# Substitutions in a nanobody against CutB

The target is the medium chain of glyceraldehyde dehydrogenase (CutB) from *Sulfolobus acidocaldarius*.

Target sequence: MYPPEFSYVRAESLQEALKFLEGNDNTRPLAGGQSLIPMLKLRVLSPDYILDINRLNELNYVKTSLNGVSIGALTRYHDILSNDIVKSKVPLMHHATRTIGDMQVRNMGTIGGAISNADPASDMPVVLTALNATIILSSASGSRSVKALDFFKGPFTTDTNKGELVTQIEVPVLDGYKTVYKKVVRRAGDYALASVALAIKLKGNEIEDIKLAYGGVHDKPFRAMEVEKNVIGKKLNDDLVKDIASKVSSQINPPSDHRGSSWYRREVVKVLTMKAFKEVA

Starting nanobody, numbered sequentially along the chain: QVQLVESGGGVVQPGRSLRLSCAASGFTFSDYYMGWYRQAPGKQRELVAYIYGSSGSTYYADSVKGRFTISRDNSKNTMYLQMNSLKPEDTAVYYCARGDWSLEDYFDYWGQGTQVTVSS

The two are predicted to dock like this:
Amino acid sequence: MYPPEFSYVRAESLQEALKFLEGNDNTRPLAGGQSLIPMLKLRVLSPDYILDINRLNELNYVKTSLNGVSIGALTRYHDILSNDIVKSKVPLMHHATRTIGDMQVRNMGTIGGAISNADPASDMPVVLTALNATIILSSASGSRSVKALDFFKGPFTTDTNKGELVTQIEVPVLDGYKTVYKKVVRRAGDYALASVALAIKLKGNEIEDIKLAYGGVHDKPFRAMEVEKNVIGKKLNDDLVKDIASKVSSQINPPSDHRGSSWYRREVVKVLTMKAFKEVA
Amino acid sequence: QVQLVESGGGVVQPGRSLRLSCAASGFTFSDYYMGWYRQAPGKQRELVAYIYGSSGSTYYADSVKGRFTISRDNSKNTMYLQMNSLKPEDTAVYYCARGDWSLEDYFDYWGQGTQVTVSS
């Protein structure tokens, strides 16, 4: 008998959790109900340890900061959805959170767990990529900051080093931007077949700044940076939007799977792009 | 029909190298990410590496990182695993698998496997 057994350990403080991670290889942090199980399926072996960090209330917060909004990694989706600071200052995140599953899923999921799992079809990684949020990684020896554009490395793969734990997310406040999050799912509550996060600042009808990111259609959240740069200063109209949709569709790398073909996902991206721009126009 | 055929296994001494191949047919190879799994006697099947379709993004298990290299040639519908500095712990049946990230197991089709034995 070779059992897939592990030792369960509960940390009572962040310092305790980080020291445990430093001293014990093959340990998986548990945040929320089941946020780490998909990573186990991808990572070849059952961990020797499950480190339960759910009691670390110091990581459960939403507060303003000089540079935007600080969100603790153990903050639940439910709490993000109902939070007045997020609603007013980071509406893109609020809108995306509303699309996540039912209330039971939102009560069990955490922002830190979602981005650490890094499912290509997950909603929160797309939002953070559009905002180029700052992710704080902590270890027993200190902490470091990583931008969302550098954090997501591929399917279920992040810039997290051994012994590190995501502890905080910093999101910028984009005053004067209109934002929208849209996704297409095969069934209500499923992960996206494709998704789009758009933040746009207009001066009259002219694009002053734009942030455009996609989920489910690349190996990681796709930020359409070349398209963004090429449209600065142009007037927003239907022809420009069609051009944007076509260019993004050609630059993404969608997979084929039982939910949909690569070809179908490219067509969905075109439609989602046009719908997102229509909502902000 | 989807077919995945592994080859290149064998018996080698520690410190030596082997190159595994997976010939794929029955689907648009470049649209799918592909992976190598292995199963040692008495152990669960474990993910060794995967490679994403046209972008070429890769992932490696910690136990093989730096020693193994996954690659693909989409024009030949073939995936490869270059295994350097082999250790006795690498002894296993190696399986080629086709990715489907929407499934719980993240892979939907498997080859028959090829045996790799590292022993002195």

All structures and effects here come from comparing computationally predicted complexes, and none is measured.

## S30D and E104P

With S30D in CDR1 and E104P in CDR3, predicted binding is probably reduced, so the starting design remains the reference. Position 30 has no stable partner as serine or aspartate, and the proline gives up a glancing contact with target Lys41. Elsewhere, binder Ser55 loses its hydrogen bond to target Asp219, a possible cost.

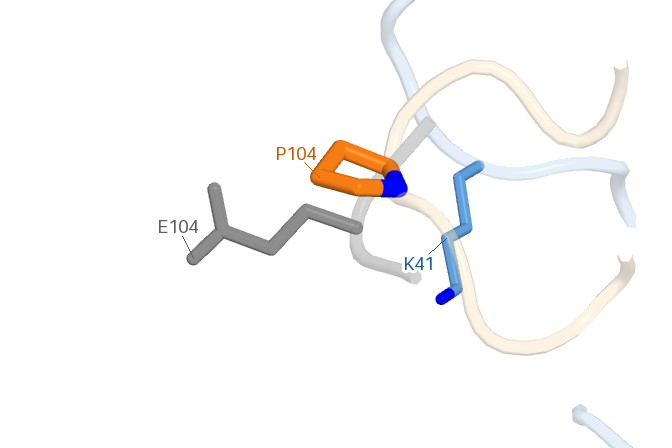
E104P near target Lys41, with the old side chain gray, the new one orange and target residues blue. The close-ups each come from a single predicted structure, whose polar contacts are dashed; only those that persist from model to model count as bonds in the text.

## W101Y and E104P

Pairing W101Y with E104P in CDR3 sends computed binding sharply down. Binder Trp101 rests against target Pro120, Gly216 and Pro255, whereas the mutant cannot be placed reliably. The previous mutant kept a defined interface with E104P, so suspicion falls on exchanging the broad indole for a more polar phenol.

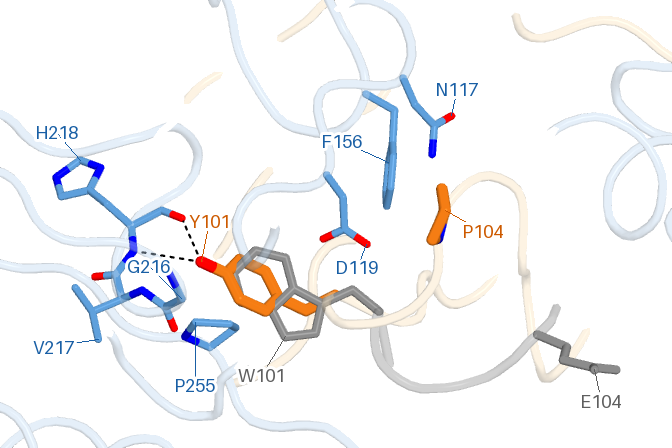
W101Y and E104P, with target residues including Phe156, Gly216 and Pro255.

## Y50W, G53P and E104P

Predicted binding is improved when Y50W and G53P in CDR2 accompany E104P, and this mutant becomes the reference. Trp50 stays against target Pro155 but gives up the tyrosine's hydrogen bonds. Unlike the glycine, Pro53 meets target Pro255 and forms a backbone hydrogen bond to Asn253; its ring may also stiffen the loop. Pro104 only grazes target Lys41, while framework Tyr37 and Gln44 gain hydrogen bonds to target Leu42 and Arg43. No single substitution can be credited.

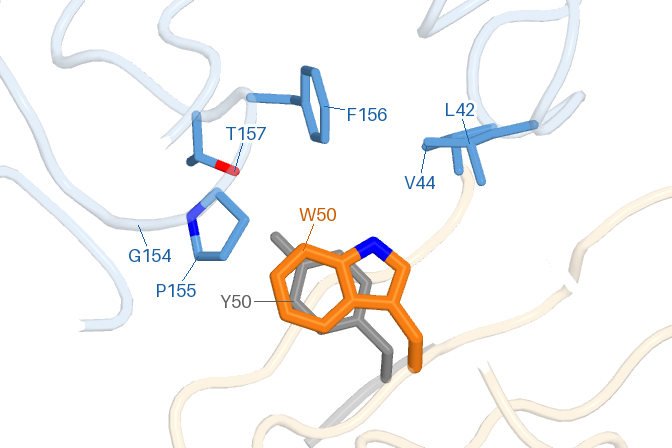
Y50W beside target Pro155, Phe156 and Thr157.

## S57R, W101I and D105W

The calculation strongly disfavors S57R in CDR2 combined with W101I and D105W in CDR3. In the reference, Ser57 hydrogen-bonds to target Asp219, Trp101 lies on target Pro155, and Asp105 has no steady partner. The mutant has no trustworthy pose, so its contacts cannot identify the cause.

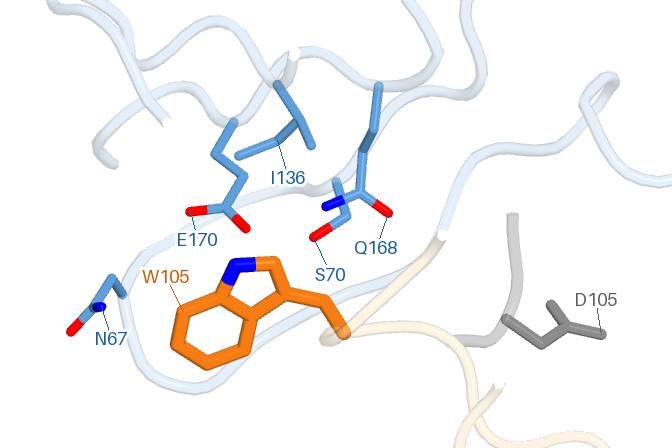
D105W near target Asn67, Ile136 and Gln168, with the old binder laid onto the new pose.

## S55G and S57N

Predicted affinity is much lower with the CDR2 substitutions S55G and S57N. Asn57 preserves the hydrogen bond to target Asp219, and Gly55 loses only faint contacts with Asp219 and Asn253. These local changes explain little, but hydrogen bonds to target Leu42, Arg43 and Asn253 vanish elsewhere, suggesting a wider disturbance.

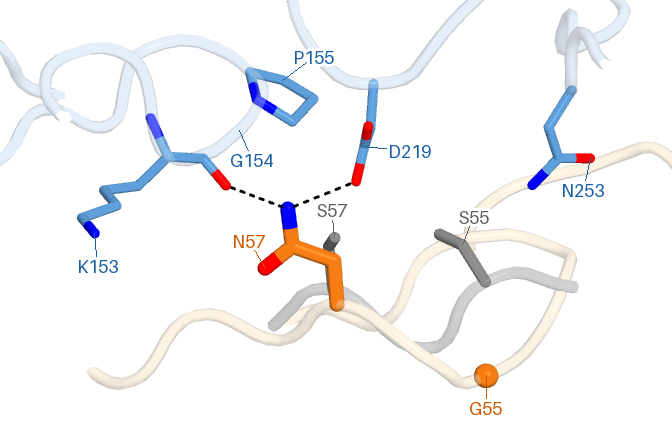
S57N and S55G near target Pro155, Asp219 and Asn253.

## S55G and L103Y

The mutant joining S55G to L103Y in CDR3 is slightly inferior by the score. Tyrosine leans on target His258 as leucine does, so the larger ring finds no new partner. Gly55 is again out of contact, and binder Arg45 and Pro53 lose their backbone hydrogen bonds to the target, which may account for the decline.

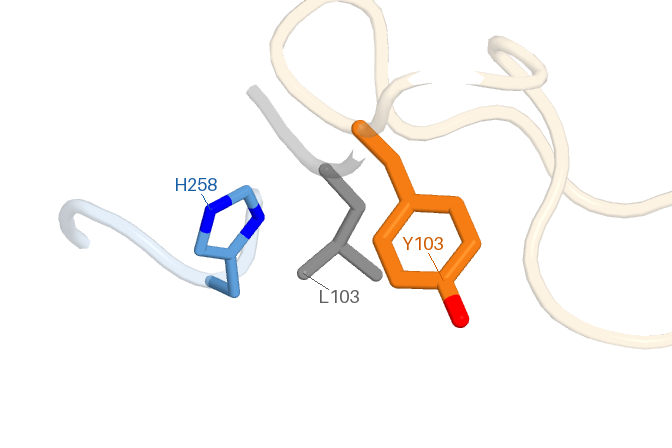
L103Y beside target His258.

## S55G, W101L, S102T and Y106W

Computed binding goes up slightly when S55G comes with W101L, S102T and Y106W in CDR3, and all four pass into the reference. Leu101 touches target Phe156 as well as Pro155. Thr102 keeps the serine's contacts with target His258 and Arg259 and adds Asp257. Trp106 trades target Pro38 and Leu42 for Lys41, Val44, Leu45 and Phe156, while Gly55 has no partner.

The pose shifts, and framework hydrogen bonds to target Leu42 and Arg43 disappear. Added nonpolar packing plausibly compensates.

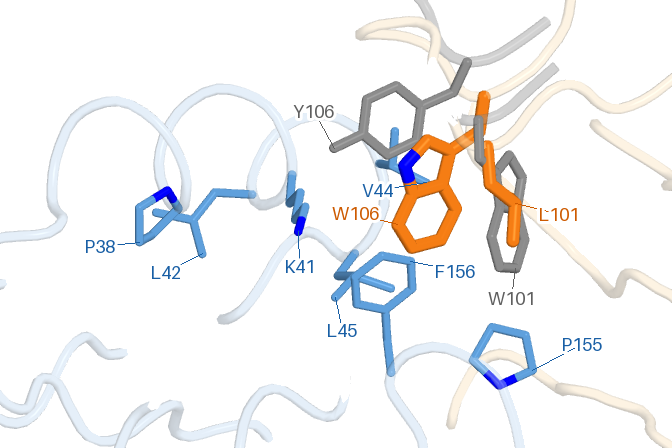
Y106W and W101L among target residues including Val44, Pro155 and Phe156.

## S30Y, L101F and T102S

S30Y, L101F and T102S leave predicted binding essentially unchanged and are not adopted. Tyr30 finds no partner, and Phe101 covers the same target pair as leucine, Pro155 and Phe156. Ser102 lets go of target Asp257 but holds His258 and Arg259. Such similar contacts fit the neutral result.

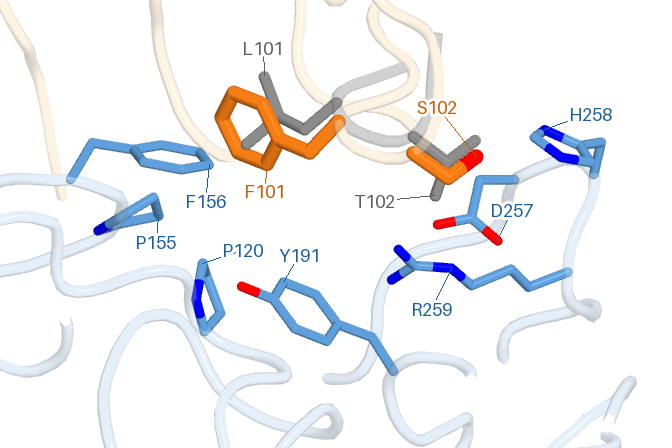
T102S and L101F near target Pro155, Phe156, His258 and Arg259.

## D31Y and D105F

With D31Y in CDR1 and D105F in CDR3, predicted binding is greatly reduced, and no dependable pose emerges. Binder Asp31 normally hydrogen-bonds to target Ser256 and touches Ser262, whereas Asp105 only brushes target Arg43 and Val44. A bulky ring at 31 may disrupt that close fit, although D105F could also be responsible.

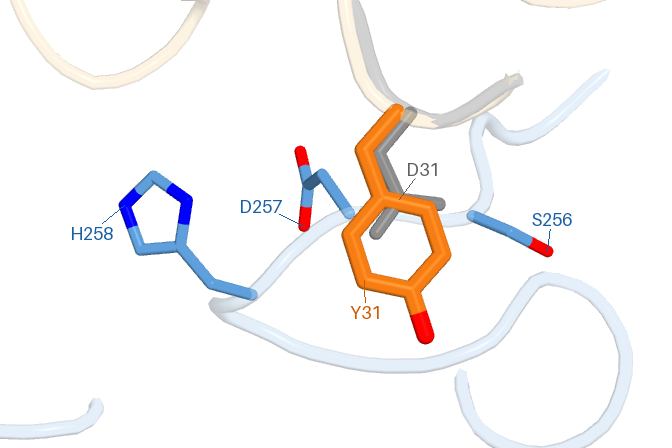
D31Y near target Ser256, Asp257 and His258, with the old binder laid onto the new pose.

## T102S and D105S

The CDR3 pair T102S and D105S is slightly favored by the calculation and gives the next reference. Ser102 retains the hydrogen bond to target His258 and the contact with Arg259, so threonine's methyl seems dispensable. Ser105 removes a charge and merely skims target Val44. No new contact explains the gain.

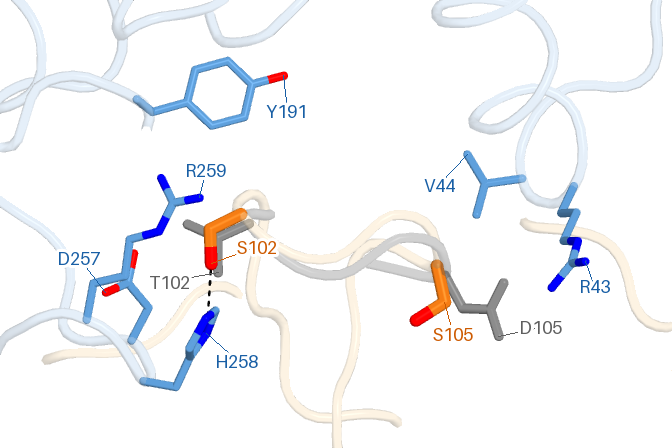
T102S and D105S with target Arg43, Val44, His258 and Arg259.

## S54K and L101F

Predicted affinity is higher with S54K in CDR2 and L101F in CDR3, and both enter the reference. Phe101 now reaches target Pro120 and Pro255 in addition to Pro155 and Phe156, a cluster of rings well suited to a nonpolar aromatic. Lys54 replaces a marginal contact with target Asn253 by a potentially repulsive approach to Arg266.

Binder Tyr52, Pro53 and Ser57 also gain hydrogen bonds to target His218, Asn253 and Asp219, respectively, each involving backbone. Because L101F appeared earlier in a neutral mutant, any benefit from it may depend on the accompanying residues.

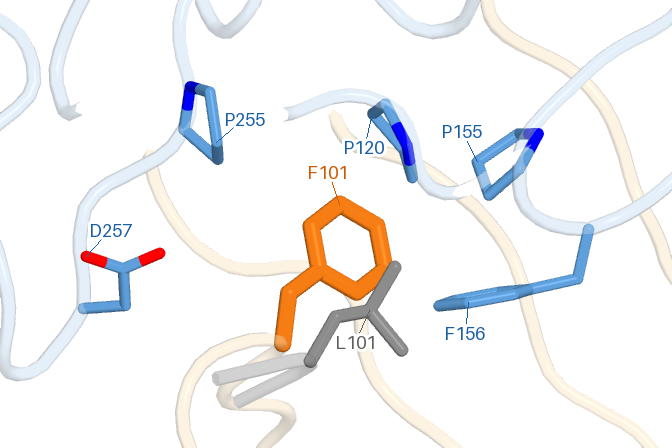
L101F among target Pro120, Pro155, Phe156 and Pro255.

## D31E, K54R and S105D

Together, D31E, K54R and S105D bring computed binding down a little. Glu31 keeps the backbone hydrogen bond to target Ser256 and adds another bond to it. Arg54 reaches target Asn253 but stays near the positive Arg266. Asp105 loses the serine's packing against target Leu42, a possible source of the penalty.

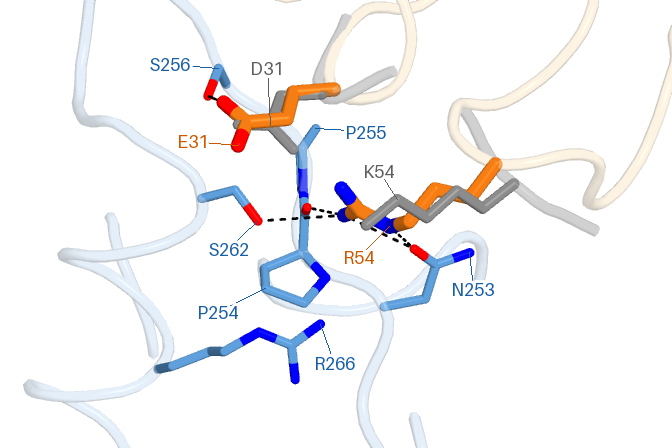
D31E and K54R near target Asn253, Ser256, Ser262 and Arg266.

## W50Y, K54S and S105D

Restoring three starting residues through W50Y, K54S and S105D gives a mutant inferior by the score. Tyr50 regains its hydrogen bond to the backbone of target Pro155, Ser54 avoids the like-charge pairing, and Asp105 forms a salt bridge with target Arg43. However, binder Tyr52 loses its packing on Pro155 and its bond to target His218, and Pro53 its bond to target Asn253. These CDR2 losses may outweigh the polar gains.

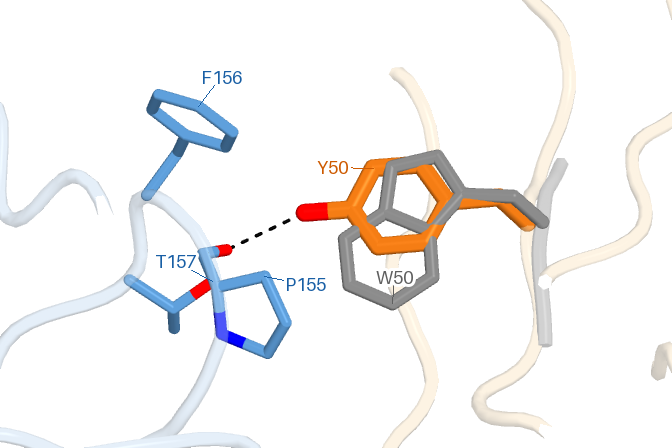
W50Y beside target Pro155, Phe156 and Thr157.

## K54R, L103F and S105D

Predicted affinity is slightly lower with K54R, L103F and S105D. Arg54, still near target Arg266, hydrogen-bonds to Asn253, Pro254 and Ser262. Phe103 takes over leucine's contact with target His258, and Asp105 exchanges target Leu42 for a salt bridge to Arg43. The contacts do not readily explain the decline, though polar groups generally pay a price for leaving water.

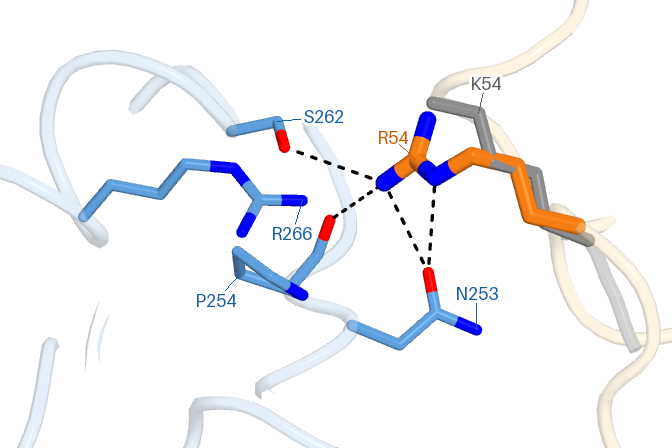
K54R with target Asn253, Pro254, Ser262 and Arg266.

## L103S

The single CDR3 substitution L103S reduces predicted binding. Leucine lies against target His258, while the short, polar serine makes no lasting contact. New hydrogen bonds elsewhere, to target Tyr2, Pro3 and Ser256, do not make up the difference, which suggests that covering the histidine ring matters.

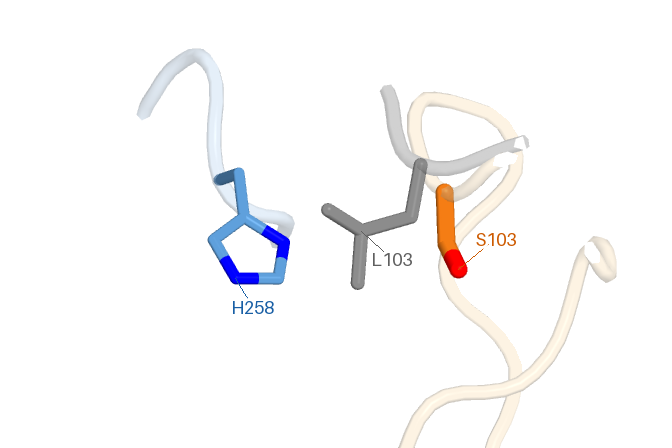
L103S beside target His258.

## K54Y

With K54Y alone in CDR2, predicted binding is about unchanged, and the reference stands. Tyrosine removes the like charge near target Arg266, packs against Asn253 and Pro254, and hydrogen-bonds to Pro254 and Ser262. Meanwhile, binder Tyr52 and Pro53 lose bonds to target His218 and Asn253, so gains and losses may cancel.

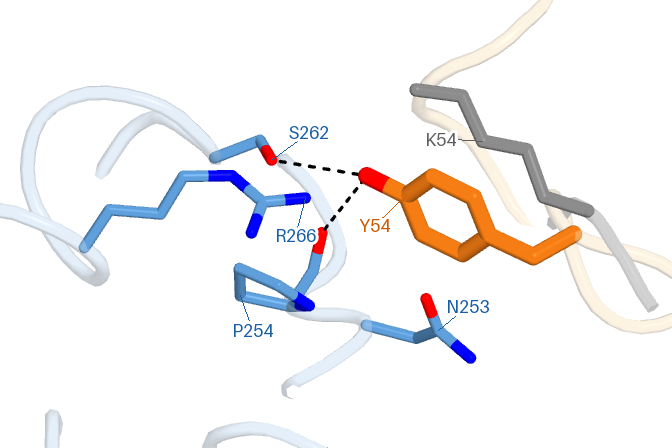
K54Y with target Asn253, Pro254, Ser262 and Arg266.

## The resulting design

The best design carries Y50W, G53P, S54K, S55G, W101F, E104P, D105S and Y106W, and its predicted affinity is far higher than that of the starting nanobody.

Final sequence: QVQLVESGGGVVQPGRSLRLSCAASGFTFSDYYMGWYRQAPGKQRELVAWIYPKGGSTYYADSVKGRFTISRDNSKNTMYLQMNSLKPEDTAVYYCARGDFSLPSWFDYWGQGTQVTVSS

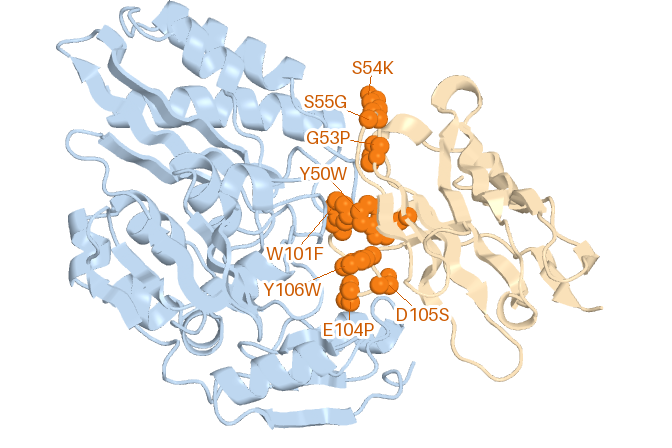
The final complex, with the target pale blue, the binder pale orange and side chains that differ from the start as orange spheres.

## What CutB asks of a binder

The predictions favor nonpolar cover around target Pro155 and Phe156, supplied by binder Trp50, Tyr52, Phe101 and Trp106. Position 101 also accommodates tryptophan or leucine. Position 103 needs enough bulk to reach target His258: leucine serves, aromatic rings show no advantage, and serine is disfavored.

Around this core, the calculation favors hydrogen bonds involving backbone, from binder Asp31 to target Ser256 and from binder Tyr52, Pro53 and Ser57 to target His218, Asp219 and Asn253. Binder Asp100, never varied, bonds to target His258. Serine or threonine suits position 102 and serine suits 105, while lysine and tyrosine fare alike at 54.

The predictions argue against tyrosine at 31, arginine or asparagine at 57, tyrosine or isoleucine at 101, and aspartate or large aromatics at 105, although each was introduced only alongside other substitutions. They also give little reason to pursue an extra hydrogen bond or salt bridge at the expense of existing packing and CDR2 backbone contacts.